The target is a histidine phosphotransferase ChpT C-terminal domain-containing protein from Alphaproteobacteria.

Target sequence: MSNKIQLRVAELMCSRLCHDLISPISAINNGIELMNENDEGIIDSSIELLGTSAKQALDRLSFYRVAFGLAGGGAIISWNEIRNILEIFAAERKTTIVWTREPQPPDENISHILAKLVVNIVYLAMECLPRGGVISVDNLEQKAPEPIVVRLEGPKCNLRDDVQSGLIPDLPIEQLSVRNIVAYLATSFAICLGKSLKVRDENSNSIVITIS

Starting minibinder sequence: SYEEKVKELLDRFEELFKKLEENEENDEIMDKLDDFLIDIGDYGSEREFQAGLYFEFLYELIKRGMYKAAEKLVEKHFDELEEIYNMVMKVLQ

Predicted starting complex, target first:
């Protein structure tokens, strides 16, 4: 039972990764094909496109190394580096991340599981902001008894039903999908910390996620 | 002629992309397109996968005003682009 769900989770994570890398890699490959045409105008335009696409691919890969890969522990890369990766990824989606009450400075390392939780909650939050916006992350210092609070605000902010289903505890393997896998990962990391996620609409353009 | 067919298909794509930009705020249309491209990536034949790559690249070329490059892409990959055009139009109806 647990072996089948672990394999399914790996497949769905790979699907998200591959899907997100297809566009910039396609632009690189096809841009090179067009440069083989004997036309100086095409060559000049293609060089800029290749540069932009390569940067996009690298930025997305860096994000997935942290979100889905082994790089997401504080012991491997610093929290400052993780924040920078998240901020670059969010900026591509017209989203700004605001961090408050974070560990400073000797506590640059946060636990591996907490880092994975925060990264995947921010990813989930970006899924809720189709037109971009602001994501505020508060209380990563974890001063008890206060919860960690993630607030997302932007036009058409919405948590889709087919994403929200991933937040259900003990979700059956057959209900996992490409759409809800990030919510499932965030919930799973919260459970590892002895915490739960609560999501509520605040108004038509904002949602609040509380980890407690 | 083949040249005329290429220009016709390019015109259809330009019209499609203009309509997509006019509906950029329409979540239903944009979600359907995104789901289709995800499905092509996960379950599509190699030909369908390649057609999807050309579709996304053509959109980028036209958005950047690289019309000579766009025409060249349609000329080189006419069959794949015609096929993906018809699939997209079916999804978005």
């Amino acid at each position: 039972m647990s072996n089948k769900i672990q394999l399914r989770v790996a497949e769905l994570m790979c699907s998200r990764l591959c899907h997100d890398l297809i566009s910039p890699i396609s632009a690189i490959n096809n841009g090179i094909e067009l440069m083989n045409e004997n036309d100086e105008g095409i060559i000049d335009s293609s060089i800029e496109l290749l540069g932009t696409s390569a940067k996009q691919a690298l930025d997305r890969l860096s994000f997935y190394r942290v979100a889905f890969g082994l790089a997401g522990g504080g012991a491997i890369i610093s929290w400052n580096e993780i924040r920078n990766i998240l901020e670059i990824f969010a900026a591509e989606r017209k989203t700004t991340i605001v961090w408050t009450r974070e560990p400073q400075p000797p506590d640059e390392n946060i636990s591996h599981i907490l880092a994975k939780l925060v990264v995947n909650i921010v990813y989930l939050a970006m899924e809720c902001l189709p037109r971009g916006g602001v994501i505020s992350v508060d209380n990563l210092e974890q001063k008890a008894p206060e919860p960690i609070v993630v607030r997302l605000e932007g036009p058409k902010c919405n948590l889709r039903d087919d994403v929200q289903s991933g937040l259900i505890p003990d979700l059956p393997i057959e209900q996992l999908s490409v759409r809800n896998i990030v919510a499932y990962l965030a919930t799973s990391f919260a459970i590892c910390l002895g915490k739960s996620l609560k999501v509520r609409d605040e108004n038509s353009n904002s949602i609040v996620i509380t980890i407690s | 002629s083949y040249e005329e067919k290429v220009k016709e298909l390019l015109d259809r794509f330009e019209e499609l992309f203009k309509k997509l930009e006019e509906n950029e705020e329409n979540d239903e249309i944009m979600d359907k397109l995104d789901d289709f491209l995800i499905d092509i990536g996960d379950y599509g034949s190699e030909r369908e996968f390649q057609a999807g790559l050309y579709f996304e690249f053509l959109y980028e070329l036209i958005k950047r005003g690289m019309y000579k490059a766009a025409e060249k892409l349609v000329e080189k990959h006419f069959d794949e682009l015609e096929e993906i055009y018809n699939m997209v139009m079916k999804v978005l109806q």

All structures and effects on binding described here are computed, not measured.

Q: The binder's Glu60 only grazes the target's Leu49. What does E60I do?

A: Predicted binding is essentially unchanged, so the starting design stays. Ile60 rests against Leu49, and a salt bridge appears between binder Asp39 and target Arg179, but neither seems to add much.

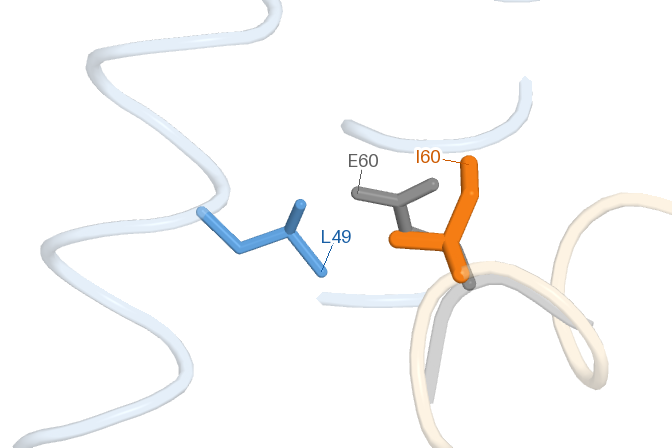
E60I beside target Leu49, with the old side chain in gray, the new one in orange and target residues in blue. Each close-up shows one of several predicted models, with close polar atoms joined by dashes; only those that persist from model to model count as bonds in the text.

Q: The binder's Asp42, on helix 2, hydrogen-bonds to target Ser15. How does D42Y fare?

A: It is predicted to improve binding, giving a new best design so far. Tyr42 lies against target Ser15, Arg16, His19 and Val178. Elsewhere, binder Asp27 gains a salt bridge to target Lys156, while binder Asp31 loses one to target Arg160. The broad ring probably covers surface that the short aspartate cannot reach.

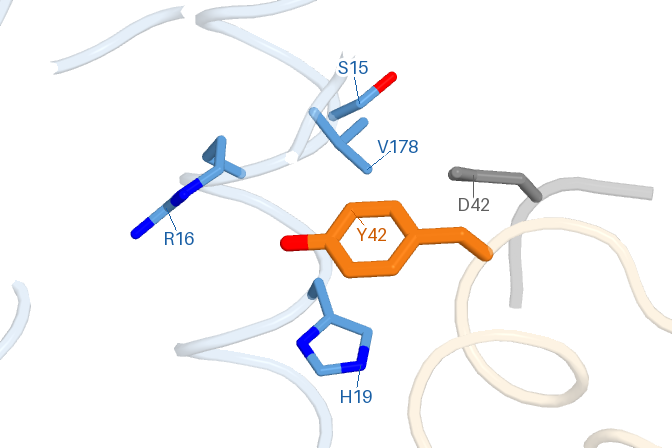
D42Y with target Ser15, Arg16, His19 and Val178.

Q: In the binder, Glu24 makes a backbone hydrogen bond to target Arg131, Phe57 nestles among target Ala27, Asn30, Leu34 and Leu49, and Met66 touches target Ser45. What happens with E24Q, F57V and M66I together?

A: Predicted binding is sharply reduced, and the mutations are dropped. The binder cannot be placed reliably, so its new contacts are unknown. Removing the ring from a largely hydrophobic patch is a plausible cause, but this round cannot separate the three changes.

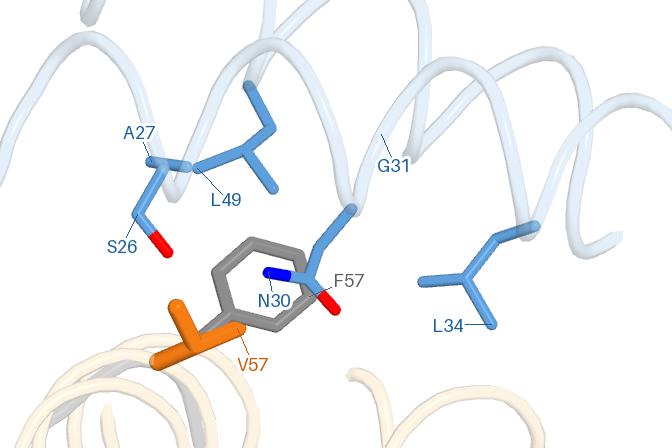
F57V with target Ala27, Asn30, Leu34, Leu49 and their neighbours.

Q: Binder Asp27 forms salt bridges with target Arg131 and Lys156. What comes of lengthening it with D27E?

A: Little change in binding is predicted, and Asp27 stays. Glu27 still touches Lys156 but makes neither salt bridge, which suggests that these charge pairs contribute little.

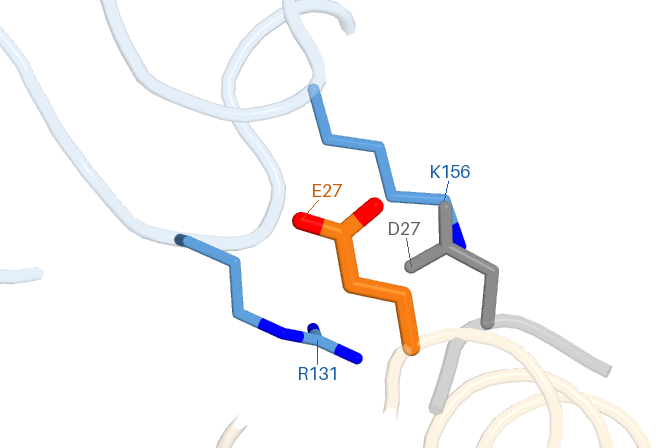
D27E with target Arg131 and Lys156.

Q: The binder's Ile38, Tyr43 and Tyr54 touch the target's Arg179, Val178 and Asn30, respectively. What is the effect of I38D, Y43W and Y54T?

A: Predicted binding is about the same, and the set is not kept. Asp38 and Trp43 only brush the target, Thr54 has no lasting contact, and binder Asp35 loses its salt bridge to Arg179. The original contacts appear dispensable, although the mutations could offset one another.

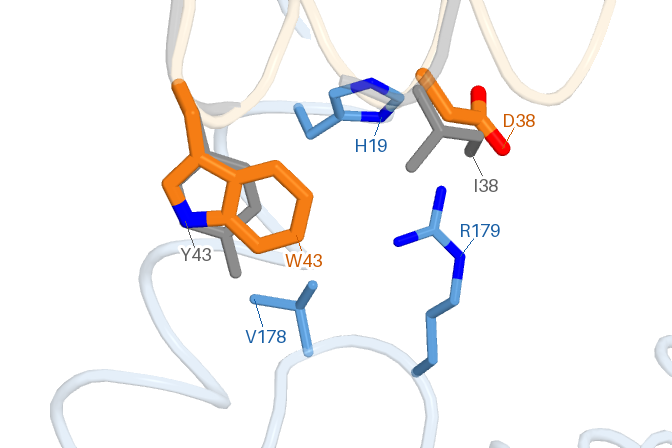
I38D and Y43W with target His19, Val178 and Arg179.

Q: Phe57, on the binder's helix 3, contacts target Ala27, Asn30, Leu34 and Leu49. What does F57M do on its own?

A: This mutation is predicted to impair binding and is discarded. Met57 keeps the other contacts but no longer reaches Leu34, and binder Asp27 loses its salt bridge to target Arg131. A flexible chain probably fills this patch less well than a flat aromatic ring.

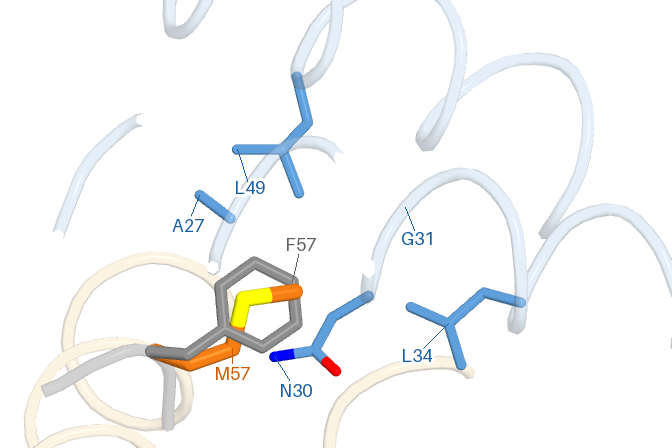
F57M with target Ala27, Asn30, Gly31, Leu34 and Leu49.

Q: Glu24, in a binder loop, has a backbone hydrogen bond to target Arg131. How does E24Q fare alone?

A: It leaves predicted binding much as it was, so Glu24 remains. Gln24 makes the same bond, as expected for an interaction through the backbone. The large loss in the third round therefore more likely comes from F57V, M66I or both.

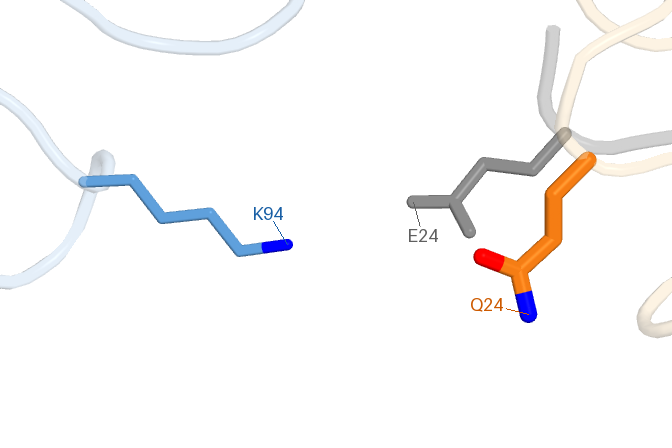
E24Q with target Lys94.

Q: Binder Asp35 pairs with target Arg160 and Arg179. What follows when D35R reverses its charge?

A: Predicted binding hardly moves, and the mutation is left out. Both salt bridges vanish and Arg35 merely skims Arg160, while binder Ile38 gains a backbone hydrogen bond to target His19. The lost pairs may be worth little because water competes for the charged groups.

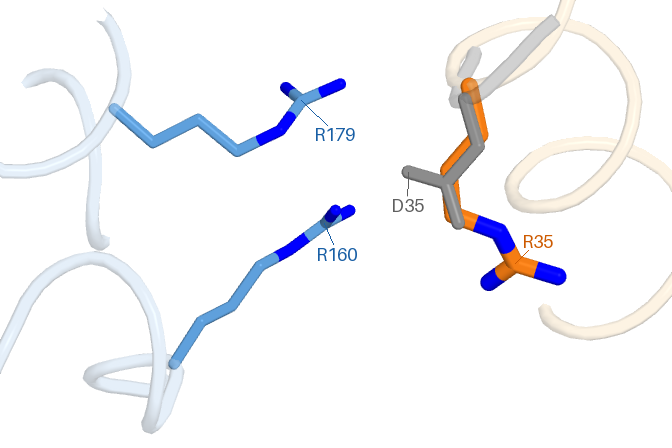
D35R with target Arg160 and Arg179.

Q: Binder Phe57 sits against target Ala27, Asn30, Leu34 and Leu49, and binder Lys76 forms salt bridges with target Glu33 and Glu37. What do F57Y and K76M do together?

A: The pair is predicted to boost binding, and both enter the best design so far. Tyr57 keeps the ring's contacts and adds a hydrogen bond to the backbone of target Gly31. Met76 touches Glu33 without the salt bridges. Binder Leu61 now meets target Leu49, and binder Arg64 and Met66 engage target Glu48. The new hydroxyl may anchor the ring, but this round alone cannot assign the credit.

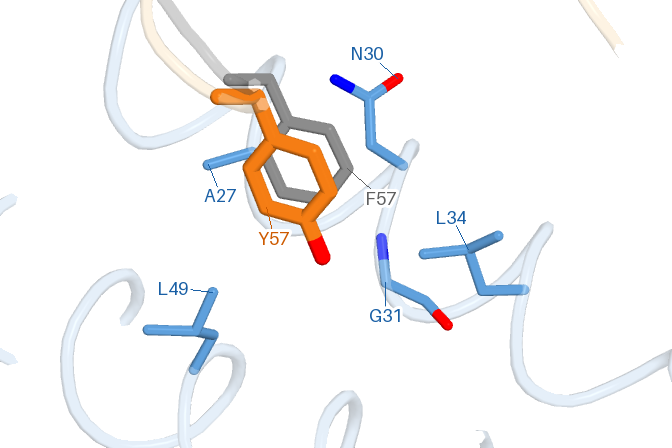
F57Y with target Ala27, Asn30, Gly31, Leu34 and Leu49.

Q: Binder Ile38 now makes only glancing contact with target Arg179. What about I38L?

A: No real shift in binding is predicted, and the mutation is not adopted. Leu38 sits more fully against Arg179, but reshaping a side chain of the same size apparently matters little here.

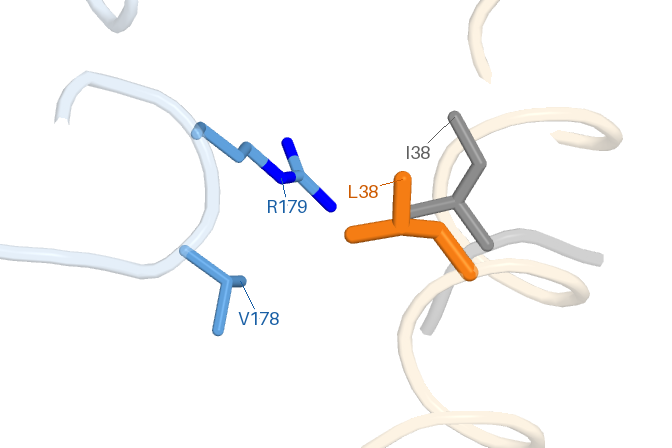
I38L with target Val178 and Arg179.

Q: Leu73, on the binder's helix 4, just reaches target Leu34. How does L73F compare?

A: Predicted binding is improved, and Phe73 is carried forward. It presses against target Asn30 and Leu34, while binder Ala69 gains contact with target Ile42. The larger ring probably fills spare room beside the patch that binder Tyr57 covers.

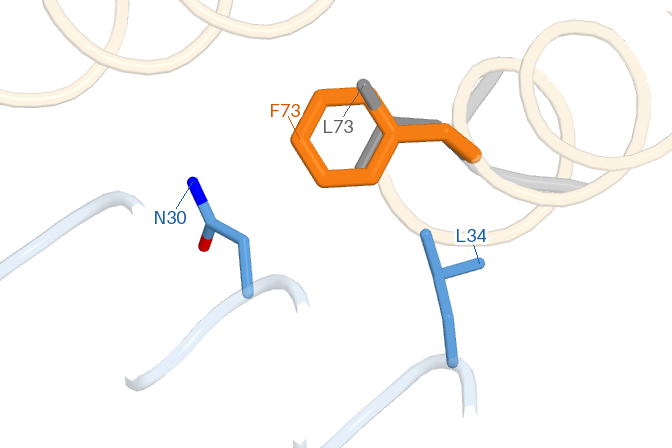
L73F with target Asn30 and Leu34.

Q: Ala69, on the same binder helix, touches target Ile42. What results from A69W?

A: It is predicted to diminish binding, so Ala69 stays. Trp69 contacts target Leu34, Ile42, Ser45 and Ser46, but binder Leu61 loses target Leu49, and binder Arg64 and Met66 lose target Glu48. The bulky indole may wedge the neighbouring surfaces apart, costing more than it adds.

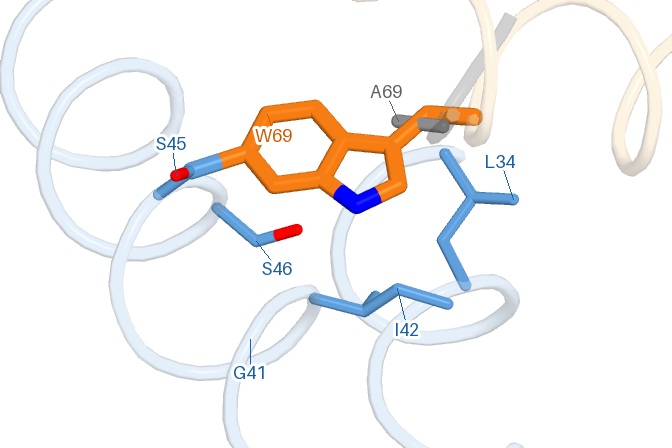
A69W with target Leu34, Gly41, Ile42, Ser45 and Ser46.

Q: The binder's Ile38, Tyr43 and Phe49 lie against the target's Arg179, Val178 and Ile22, respectively. What happens with I38Y, Y43F and F49L?

A: Together they are predicted to improve binding, and all three join the best design so far. Tyr38 spans Val178 and Arg179, Phe43 has no persistent contact, and Leu49 only grazes Ile22. Binder Asp35 loses its salt bridge to target Arg160. Wider coverage by Tyr38 is a plausible explanation, though none of these mutations is tested alone.

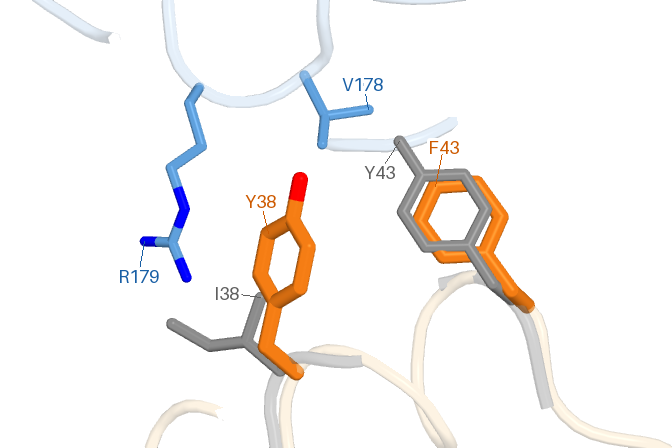
I38Y and Y43F with target Val178 and Arg179.

Q: Binder Leu53 contacts target Ile22, Ser23 and Ser26, and binder Phe73 contacts target Asn30 and Leu34. How do L53V and F73D fare?

A: Predicted binding is reduced, and neither is kept. Val53 reaches only Ser26, and Asp73 scarcely meets Leu34. The contact between binder Leu61 and target Leu49 also goes, as does a salt bridge between binder Glu24 and target Lys94. Shorter side chains probably leave gaps, and a charge beside leucine may be costly, but either mutation could be responsible.

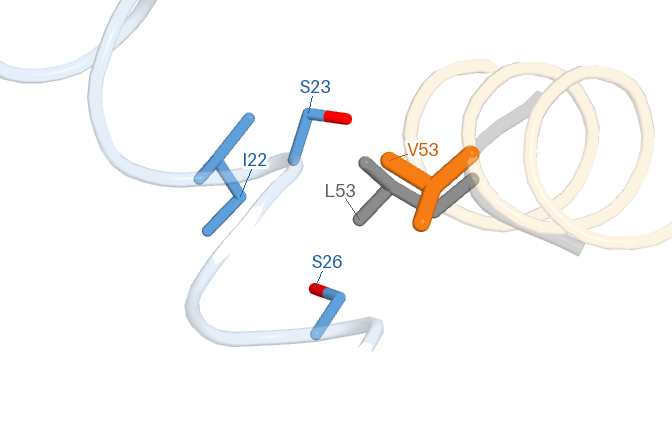
L53V with target Ile22, Ser23 and Ser26.

Q: Binder Met76 rests on target Glu33. What does restoring lysine with M76K do?

A: Predicted binding is practically unchanged, so Met76 stays. Lys76 touches Glu33 and regains the salt bridge to target Glu37. Since either residue serves here, F57Y is the likely source of the gain in the ninth round.

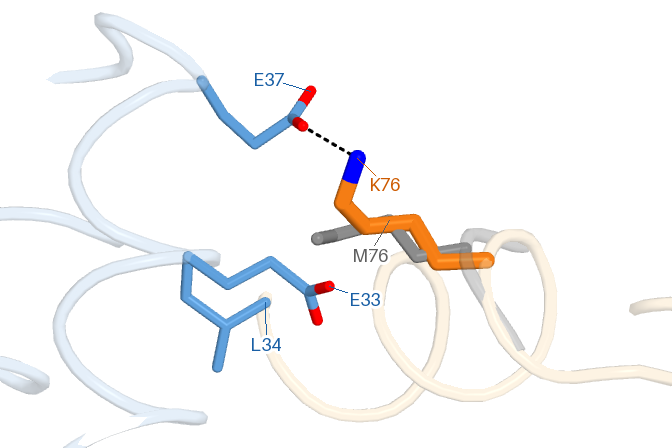
M76K with target Glu33, Leu34 and Glu37.

The best design overall comes from the thirteenth round and carries I38Y, D42Y, Y43F, F49L, F57Y, L73F and K76M. It is predicted to bind far better than the starting design, and its interface is modelled with confidence.

Final sequence: SYEEKVKELLDRFEELFKKLEENEENDEIMDKLDDFLYDIGYFGSERELQAGLYFEYLYELIKRGMYKAAEKFVEMHFDELEEIYNMVMKVLQ

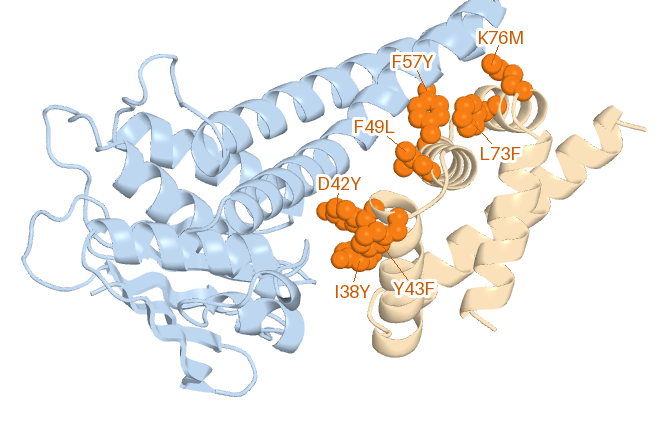
The final complex, with the target in pale blue, the binder in pale orange and side chains that differ from the start as orange spheres.

Against this target, the predictions favor well-fitted aromatic rings in two areas. In the first, binder Tyr57 covers target Ala27, Asn30, Leu34 and Leu49 and hydrogen-bonds to the Gly31 backbone, with binder Phe73 alongside. In the second, binder Tyr42 covers target Arg16, His19 and Val178. Tyrosine at binder position 38 and leucine at 53 also appear useful, although that evidence comes from combined mutations.

The salt bridges tested at binder positions 27, 35 and 76 have little predicted effect, and the same holds for the mutations at 24 and 60. The predictions argue against losing the ring at 57, shortening 53 while placing an acid at 73, and crowding position 69, where a small alanine is favored over tryptophan.